# Side-chain replacements in an antibody against a Perkinsus protein

The target was the extracellular solute-binding protein from Perkinsus.

Target sequence, possibly one domain of the protein: MLVCPSIFHLARGRFGVMSQRSVGCCPAGTQVIYEVNVKCKDDETAKRFFGWLVNQGHVAEVMKNEGFSSAEVLMDAEDPLKLVARYVVDSMDDLEAYSSGPGVVLKKAGIEKFGDSFTATRRVLRSAHTVFK

Starting antibody Fv, with the heavy and light chains each numbered sequentially: VH: EVQLVESGGGLVQPGGSLKLSCAASGFTFSDYSMNWVRQAPGKGLEWVARIVVIDGSIDTYYADSVKDRFTISRDDSKNTAYLQMNNLKTEDTAVYYCARNLNAPAGSTNYWGQGTLVTVSS VL: QTVVTQEPSLTVSPGGTVTLTCGSSTGAVTENNRANWVQQKPGQAPRGLIGSTNIRYSGTPARFSGSLLGGKAALTLSGVQPEDEAEYYCLLRIKNTRVFGGGTKLTVL

Modelled complex:
């Protein structure tokens, strides 16, 4: 399936974009990309945050949830204070189950450990098309 | 006060169609996934459909028994979820409940409506 | 195709302790199945008791507790009261679906 029109259905947005109605063209279980974009206050925090994500096993713990198929930890090429944890999740339902359950606990743990020394934003994308060589 | 009120049930013949509504109040409806659950007379509960919302994106999921015949939808401007039921069968006879956040985590509450009766009979 | 199995009926004396179980035909029940327990009394709408295996919803009495036990979800009632006489359903998340068990009729005698 090259493009899933259900992503574009009924999008009455800030720009008045018309979207087409989706009928069975994007089945349940279409993979999603879940990005957690982190901006740390300073270099010490960024180092500790990376250590928490990778060495202390936070990302690995997230990956234990059903439907999480792969993850990347990315460092911004120009800003050493910016980190990204990017997950491939099998469906929107799998992501909701995580976000409304274990994800709440894990988010709280990060806030308890790092306090106000970071900010995080989250983005959900649909995997509409993938090409491999 | 959270309230869920189902409506649109009634008597319909096999092969017919019916659209159920679930009017929600007392919470920010657009933030919550919604479910339909049914209970045939004298029987247990059966999950029917779920509409998942994450950051304004919507996906739908169905029990095999209703797949391709039922469509769950929502209109956030009206704080209402819907269940369009087509090609109804006698085995679809049940009280239909809407429910918020089935399998919900800590700090959430699983709210149920009072149900609406659908009777499919010749 | 997945079947979720509960005891059809159980009996307990007031003040006693009873454990209801909830098994899956697809394998052991884990935290990923997000077991939910729902109470229904005759003529009433269902009421959520516990979600995410062991988290009591607001208004659920402390005598209700949820756990995983021997590869099944379990609902334990300690100090059972007459008003606990009801039917109890478990709900499991299985992939992108939700499956109710057949329900346990709890009799308090």
């Amino acid at each position: 399936m090259l493009v899933c029109p259900s992503i574009f259905h009924l999008a009455r947005g800030r720009f008045g974009v018309m979207s087409q109605r989706s009928v069975g063209c994007c089945p349940a279980g279409t993979q999603v990309i879940y990005e957690v974009n982190v901006k740390c206050k300073d270099d010490e925090t960024a180092k500790r945050f990376f250590g928490w994500l990778v060495n202390q096993g936070h990302v690995a713990e997230v990956m234990k949830n059903e439907g999480f198929s792969s993850a990347e930890v990315l460092m911004d090429a120009e800003d050493p204070l910016k980190l990204v944890a990017r997950y491939v999740v099998d469906s929107m339902d799998d992501l909701e189950a995580y976000s409304s359950g274990p994800g709440v606990v894990l988010k709280k743990a990060g806030i308890e450990k790092f306090g106000d020394s970071f900010t995080a934003t989250r983005r959900v994308l649909r995997s509409a098309h993938t090409v491999f060589k | 006060e959270v309230q869920l009120v189902e409506s649109g049930g009634g008597l319909v013949q096999p092969g017919g169609s019916l659209k159920l509504s679930c009017a929600a109040s007392g919470f920010t409806f657009s933030d919550y996934s919604m479910n339909w659950v049914r209970q045939a007379p004298g029987k247990g509960l059966e999950w029917v459909a779920r509409i998942v919302v994450i950051d304004g994106s919507i996906d739908t999921y169905y029990a095999d028994s209703v797949k391709d015949r039922f469509t769950i939808s929502r209109d956030d401007s009206k704080n209402t979820a819907y269940l369009q039921m087509n090609n109804l069968k006698t085995e679809d006879t049940a009280v239909y409940y809407c429910a918020r956040n089935l399998n919900a985590p800590a700090g959430s509450t699983n709210y149920w409506g009072q149900g609406t009766l659908v009777t499919v009979s010749s | 195709q997945t079947v979720v199995t509960q005891e059809p009926s159980l009996t307990v004396s007031p003040g006693g302790t009873v454990t209801l179980t909830c098994g899956s035909s697809t394998g052991a029940v884990t935290e990923n199945n997000r077991a939910n327990w729902v109470q229904q009394k005759p003529g009433q709408a269902p009421r959520g008791l516990i979600g995410s295996t062991n988290i009591r919803y607001s208004g659920t009495p402390a005598r209700f507790s949820g756990s995983l036990l021997g590869g099944k979800a379990a609902l334990t009632l300690s100090g059972v009261q007459p008003e606990d006489e009801a039917e109890y359903y478990c709900l499991l998340r299985i992939k992108n679906t939700r499956v109710f068990g057949g329900g346990t009729k709890l009799t308090v005698l």

All structures and changes in binding described here were computed, and none was checked by experiment.

## 1. Light N96L

Light N96L left predicted affinity about the same, so the starting antibody remained the current lead. In CDR-L3, the asparagine had hydrogen-bonded to target S91, whereas leucine only grazed target S91 and D93. A leucine side chain cannot form that bond, which suggested that the bond contributed little.

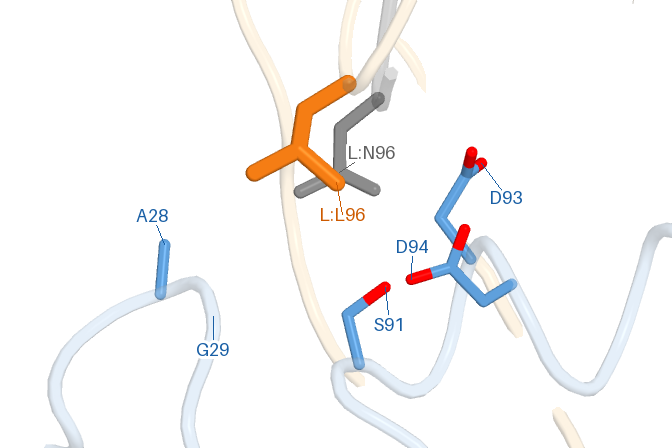
Light N96L is shown with target S91, D93 and D94, with the old side chain gray, the new one orange and the target residues blue. In every panel, a dashed line is a polar contact in that particular model; the text follows the consensus of the predictions, so the two can differ.

## 2. Heavy I54V

Heavy I54V came out ahead in the prediction and became the current lead. Valine, one carbon smaller than isoleucine, kept this CDR-H2 position against target M92, L95 and E96. The antibody shifted, bringing heavy V52 against target D93 and heavy S57 against target M92. The smaller side chain may have let the loop settle more closely.

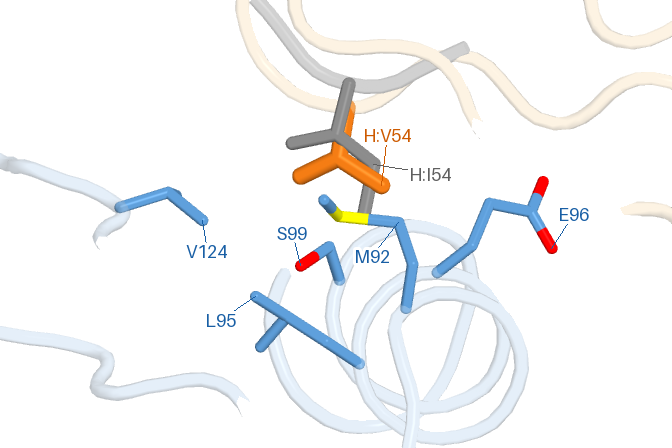
Heavy I54V is shown with target M92, L95 and E96.

## 3. Heavy R50K + heavy I58L + light R34K

With heavy R50K + heavy I58L + light R34K, predicted affinity hardly moved, and the candidate was set aside. In CDR-H2, lysine preserved arginine's salt bridges to target D93 and E96. Heavy L58 kept the backbone hydrogen bond to target R126 but lost contact with target S22.

In CDR-L1, light K34 still lay against target A97 without bonding to its backbone, and elsewhere heavy V52 left target D93. These conservative replacements retained charge and hydrophobic character, which may explain why they were tolerated.

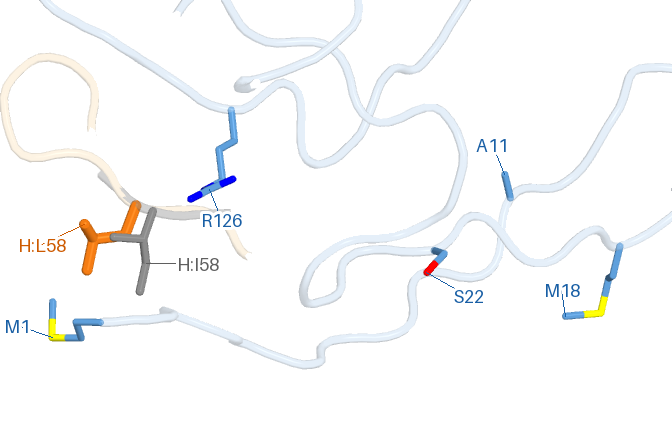
Heavy I58L is shown with target S22 and R126.

## 4. Heavy S57V + heavy P105F

Heavy S57V + heavy P105F finished level with the current lead in the prediction and was not kept. Valine retained serine's contact with target M92 and also reached target V124. In CDR-H3, phenylalanine rested on target S100 as proline had. Meanwhile, heavy V52 and I58 lost their contacts with target D93 and S22, respectively, so gains and losses may have cancelled.

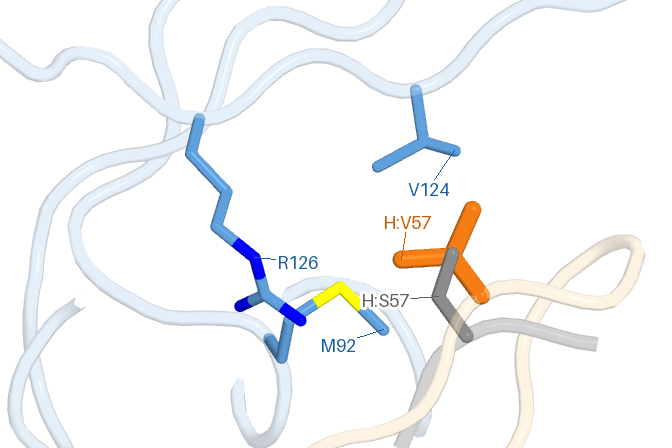
Heavy S57V is shown with target M92, V124 and R126.

## 5. Heavy D55L + heavy S57V

Predicted affinity rose with heavy D55L + heavy S57V, and both CDR-H2 replacements were carried forward. Aspartate had only brushed target R122 and V124, while leucine nestled against the strand residues R122, R123 and V124. Heavy V57 stayed on target M92, and heavy V52 and I58 lost the same contacts as in candidate 4.

Arginine has a hydrocarbon stem, so even a positively charged stretch can accommodate leucine. That packing was a plausible source of the gain, although D55L was never tested alone.

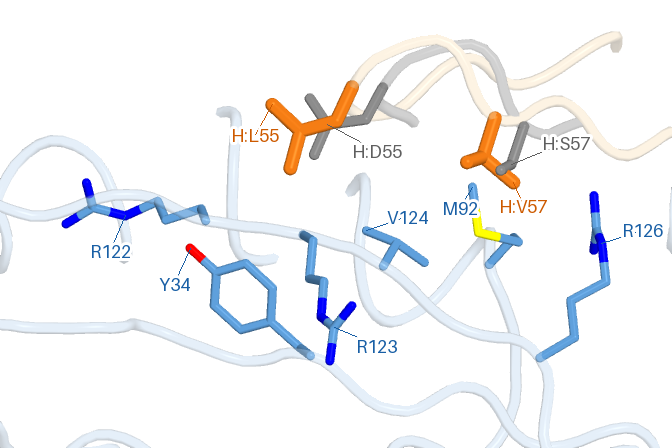
Heavy D55L + heavy S57V is shown with target M92, R122, R123 and V124.

## 6. Heavy P105Y

Heavy P105Y was expected neither to help nor to hurt, and the current lead stood. Proline had touched target S100, and the larger tyrosine extended to target V104 as well. Covering more of this helical surface was apparently not enough by itself.

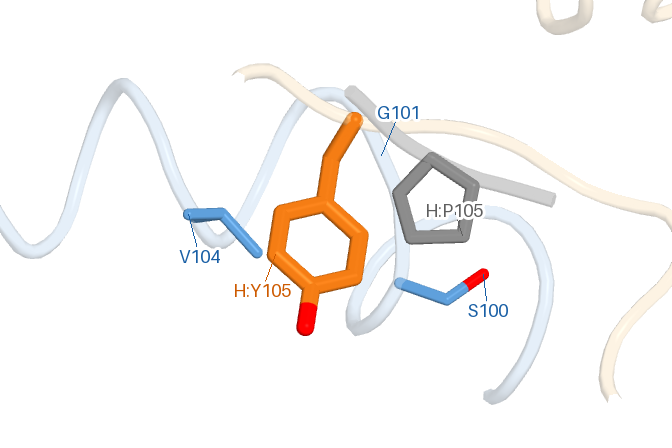
Heavy P105Y is shown with target S100, G101 and V104.

## 7. Light R34Q

Predicted affinity held steady with light R34Q, which was not adopted here. Glutamine kept arginine's hydrogen bond to the backbone of target A97 and also packed against that residue. Contact with target S100 passed from heavy P105 to heavy A104. A neutral amide can bond to backbone, so a positive charge seemed unnecessary at this position.

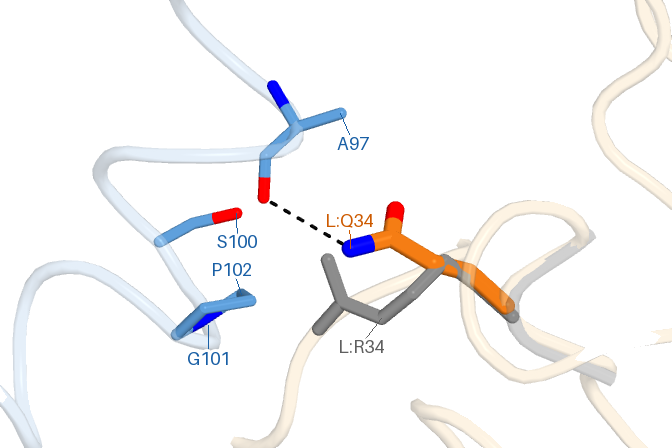
Light R34Q is shown with target A97 and S100.

## 8. Light N96G

Light N96G made no appreciable difference to predicted affinity, leaving the current lead in place. Removing the side chain eliminated the hydrogen bond to target S91 and left only a glancing contact with target D93. Together with candidate 1, this implied that the interface depended little on the asparagine.

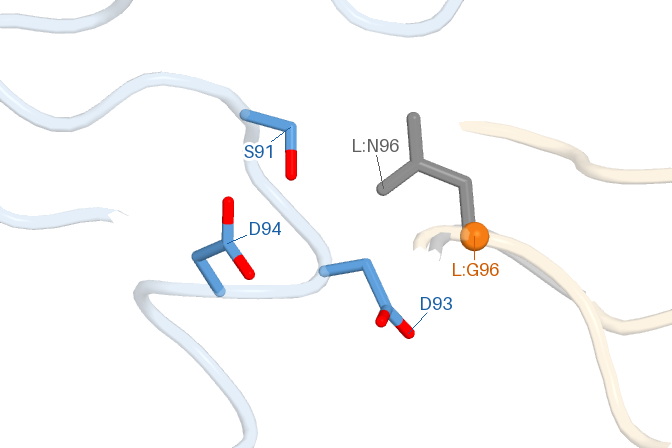
Light N96G is shown with target S91, D93 and D94.

## 9. Light R98P

Light R98P was predicted to destabilize the complex and was dropped. The CDR-L3 arginine had formed a salt bridge with target D93, but proline made no lasting contact. Light N32 also lost its packing and backbone hydrogen bond with target E66.

New contacts from light R34 to target S100 and from light N96 to target D93 evidently did not compensate. The missing charge pair was a likely cause, though proline may also have distorted the loop.

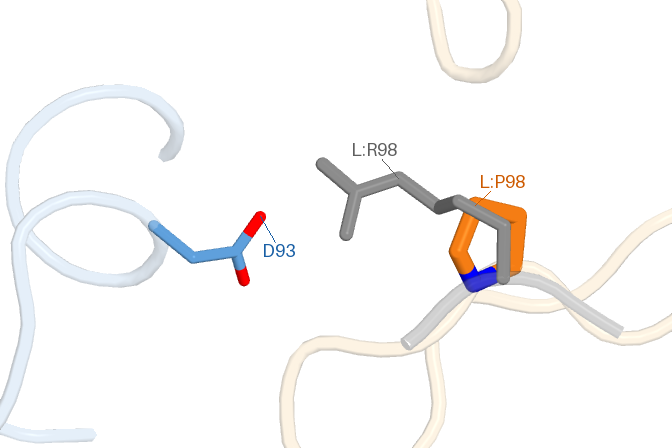
Light R98P is shown with target D93.

## 10. Heavy D59W + light R34I

Heavy D59W + light R34I came out far behind in the prediction and was discarded. In CDR-H2, tryptophan lay against target M92 and R126 but could not reproduce aspartate's salt bridge to R126. Isoleucine gave up the hydrogen bond to the backbone of target A97 and scarcely reached that residue.

The antibody shifted, and although heavy L55 met target Y34, the hydrogen bonds from heavy I58 to target R126 and from light N32 to target E66 disappeared. Losing so much polar pairing probably mattered, but the two replacements' effects could not be separated.

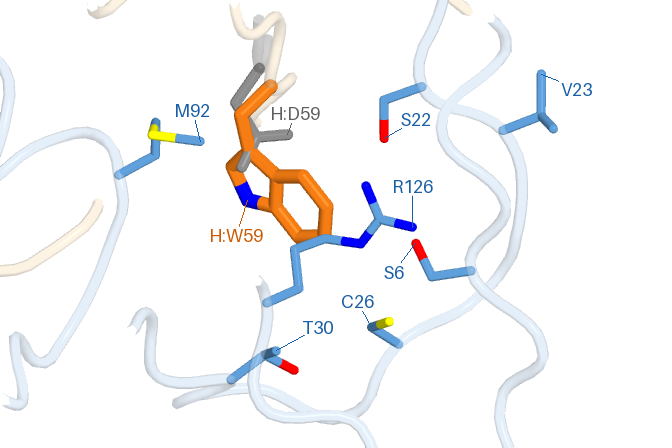
Heavy D59W is shown with target M92 and R126.

## 11. Heavy R50H + heavy P105Y + light R34Q

Heavy R50H + heavy P105Y + light R34Q was expected to enhance affinity and became the current lead. Histidine exchanged arginine's salt bridges to target D93 and E96 for a hydrogen bond to D93. Tyrosine sat on target V104, whereas proline had contacted target S100. Glutamine kept the backbone bond to target A97 and added packing there.

Nearby, heavy N103 gained hydrogen bonds to target S100 and the backbone of A97, and heavy S33 packed against target E96. P105Y and R34Q had each been neutral alone, so the gain could have come from R50H or from the replacements acting together.

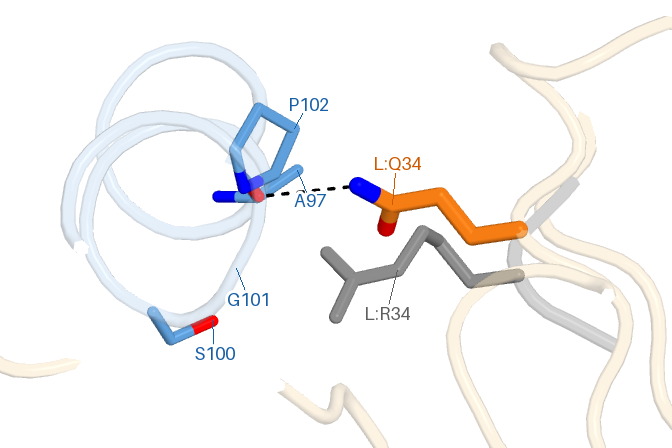
Light R34Q is shown with target A97, S100, G101 and P102.

## 12. Heavy N103D

Predicted affinity fell with heavy N103D, so asparagine stayed. This CDR-H3 residue had lain against target S100 and hydrogen-bonded to both S100 and the backbone of A97. Aspartate lost those contacts and placed a negative charge near target E96. Despite its similar shape, it lacks asparagine's hydrogen-bond donor, and repulsion probably added to the cost.

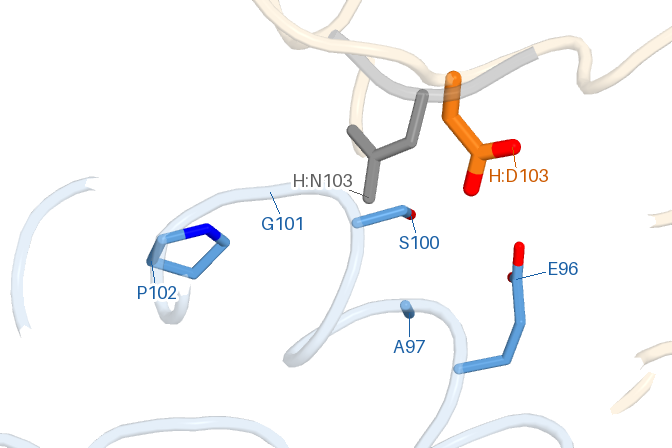
Heavy N103D is shown with target E96, A97 and S100.

## 13. Heavy V52K + heavy N103L

Heavy V52K + heavy N103L was expected to reduce affinity sharply and was rejected. In the current lead, heavy V52 packed against target M92 and E96, while heavy N103 bonded to target A97 and S100. The candidate could not be placed reliably on the target, so no new contacts could explain the result. Crowding by lysine and loss of the amide's bonds were both possible causes.

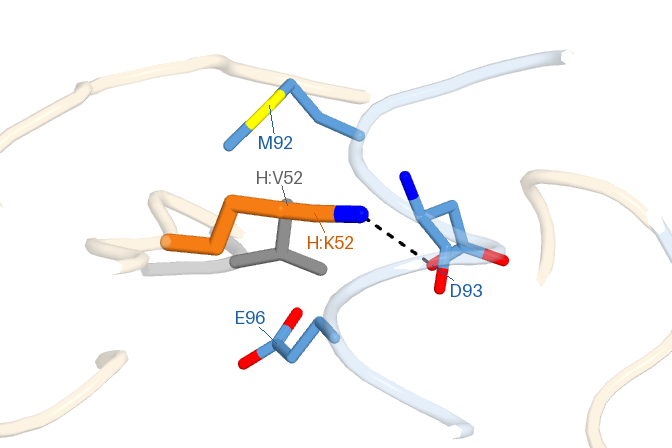
Heavy V52K is shown with target M92, D93 and E96.

## 14. Light R93L

With light R93L, predicted affinity fell steeply, and the current lead was retained. The CDR-L3 arginine had formed salt bridges with target D93 and D94 and rested against target A97. The modelled arrangement with leucine was too uncertain to interpret, but removing a positive charge from this acidic patch was a reasonable explanation.

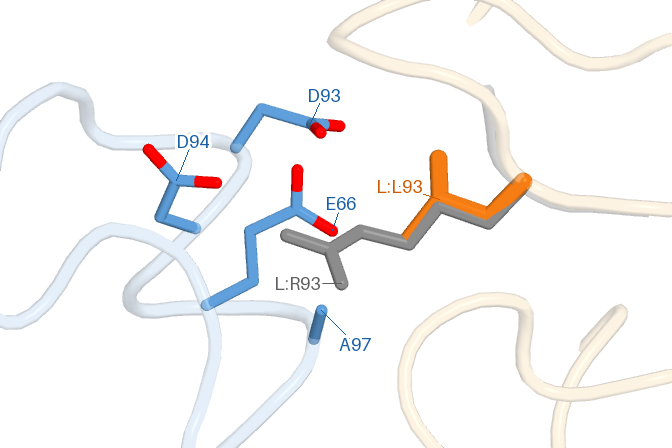
Light R93L is shown overlaid on the current lead's pose, with target E66, D93, D94 and A97.

## 15. Heavy H50K

Heavy H50K came out about even in the prediction, and histidine was kept. Lysine turned the hydrogen bond with target D93 into a salt bridge. Charged groups pay a price for leaving water, which may be why the charge pair offered no clear advantage.

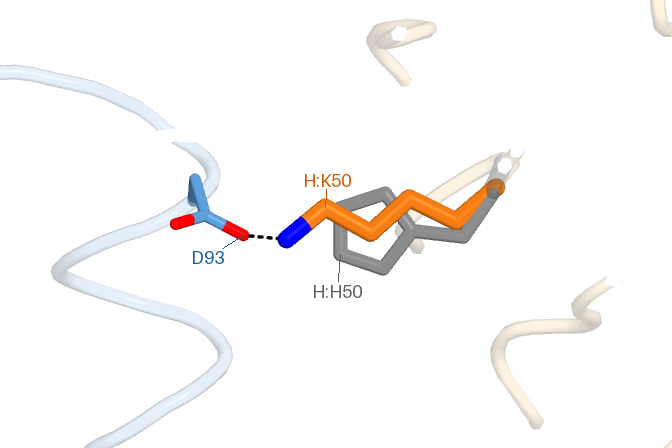
Heavy H50K is shown with target D93.

## 16. Heavy V52K

On its own, heavy V52K was predicted to destabilize the complex severely and was not retained. Valine had fitted against target M92 and E96, while the lysine candidate yielded no dependable binding geometry. A long, charged side chain probably suited this close-packed site poorly, even with acidic residues nearby. V52K was thus sufficient for a large loss like that of candidate 13, leaving the effect of N103L unknown.

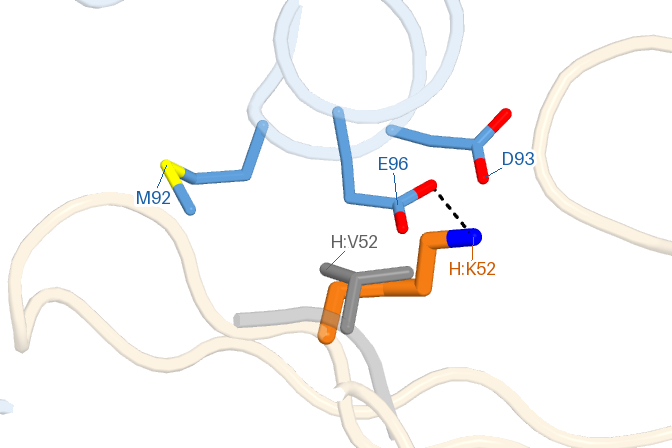
Heavy V52K is shown with target M92, D93 and E96.

## The final antibody and what the target favors

Candidate 11 was the best overall and came out far ahead of the starting antibody in the prediction, with a confidently modelled interface. It carried heavy R50H + I54V + D55L + S57V + P105Y, together with light R34Q.

Final sequence: VH: EVQLVESGGGLVQPGGSLKLSCAASGFTFSDYSMNWVRQAPGKGLEWVAHIVVVLGVIDTYYADSVKDRFTISRDDSKNTAYLQMNNLKTEDTAVYYCARNLNAYAGSTNYWGQGTLVTVSS VL: QTVVTQEPSLTVSPGGTVTLTCGSSTGAVTENNQANWVQQKPGQAPRGLIGSTNIRYSGTPARFSGSLLGGKAALTLSGVQPEDEAEYYCLLRIKNTRVFGGGTKLTVL

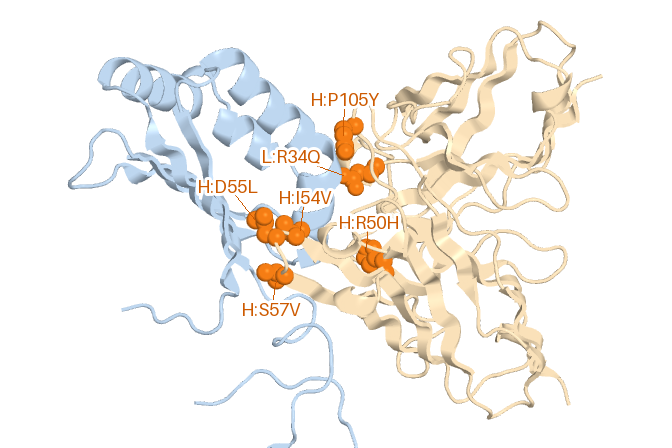
The final complex is shown with the target pale blue, the antibody pale orange and the side chains that differ from the start as orange spheres.

The predictions favored arginines at light 93 and 98, facing target D93 and D94. In CDR-H2, they favored compact hydrophobic residues at heavy 52, 54 and 57 around target M92, with leucine at heavy 55 along target R122 to V124. Asparagine at heavy 103 supplied hydrogen bonds to target A97 and S100. Aspartate at heavy 59 paired with target R126, though its importance was tested only in a double replacement.

Other positions allowed more choice. Heavy 50 accepted arginine, lysine or histidine, light 34 accepted arginine, lysine or glutamine, and heavy 105 accepted proline or an aromatic ring. The preferred combination was histidine, glutamine and tyrosine, respectively. Light 96 tolerated both leucine and glycine.

The predictions argued against lysine at heavy 52, aspartate at heavy 103, removing the positive charge at light 93 or 98, and making heavy 59 and light 34 hydrophobic together.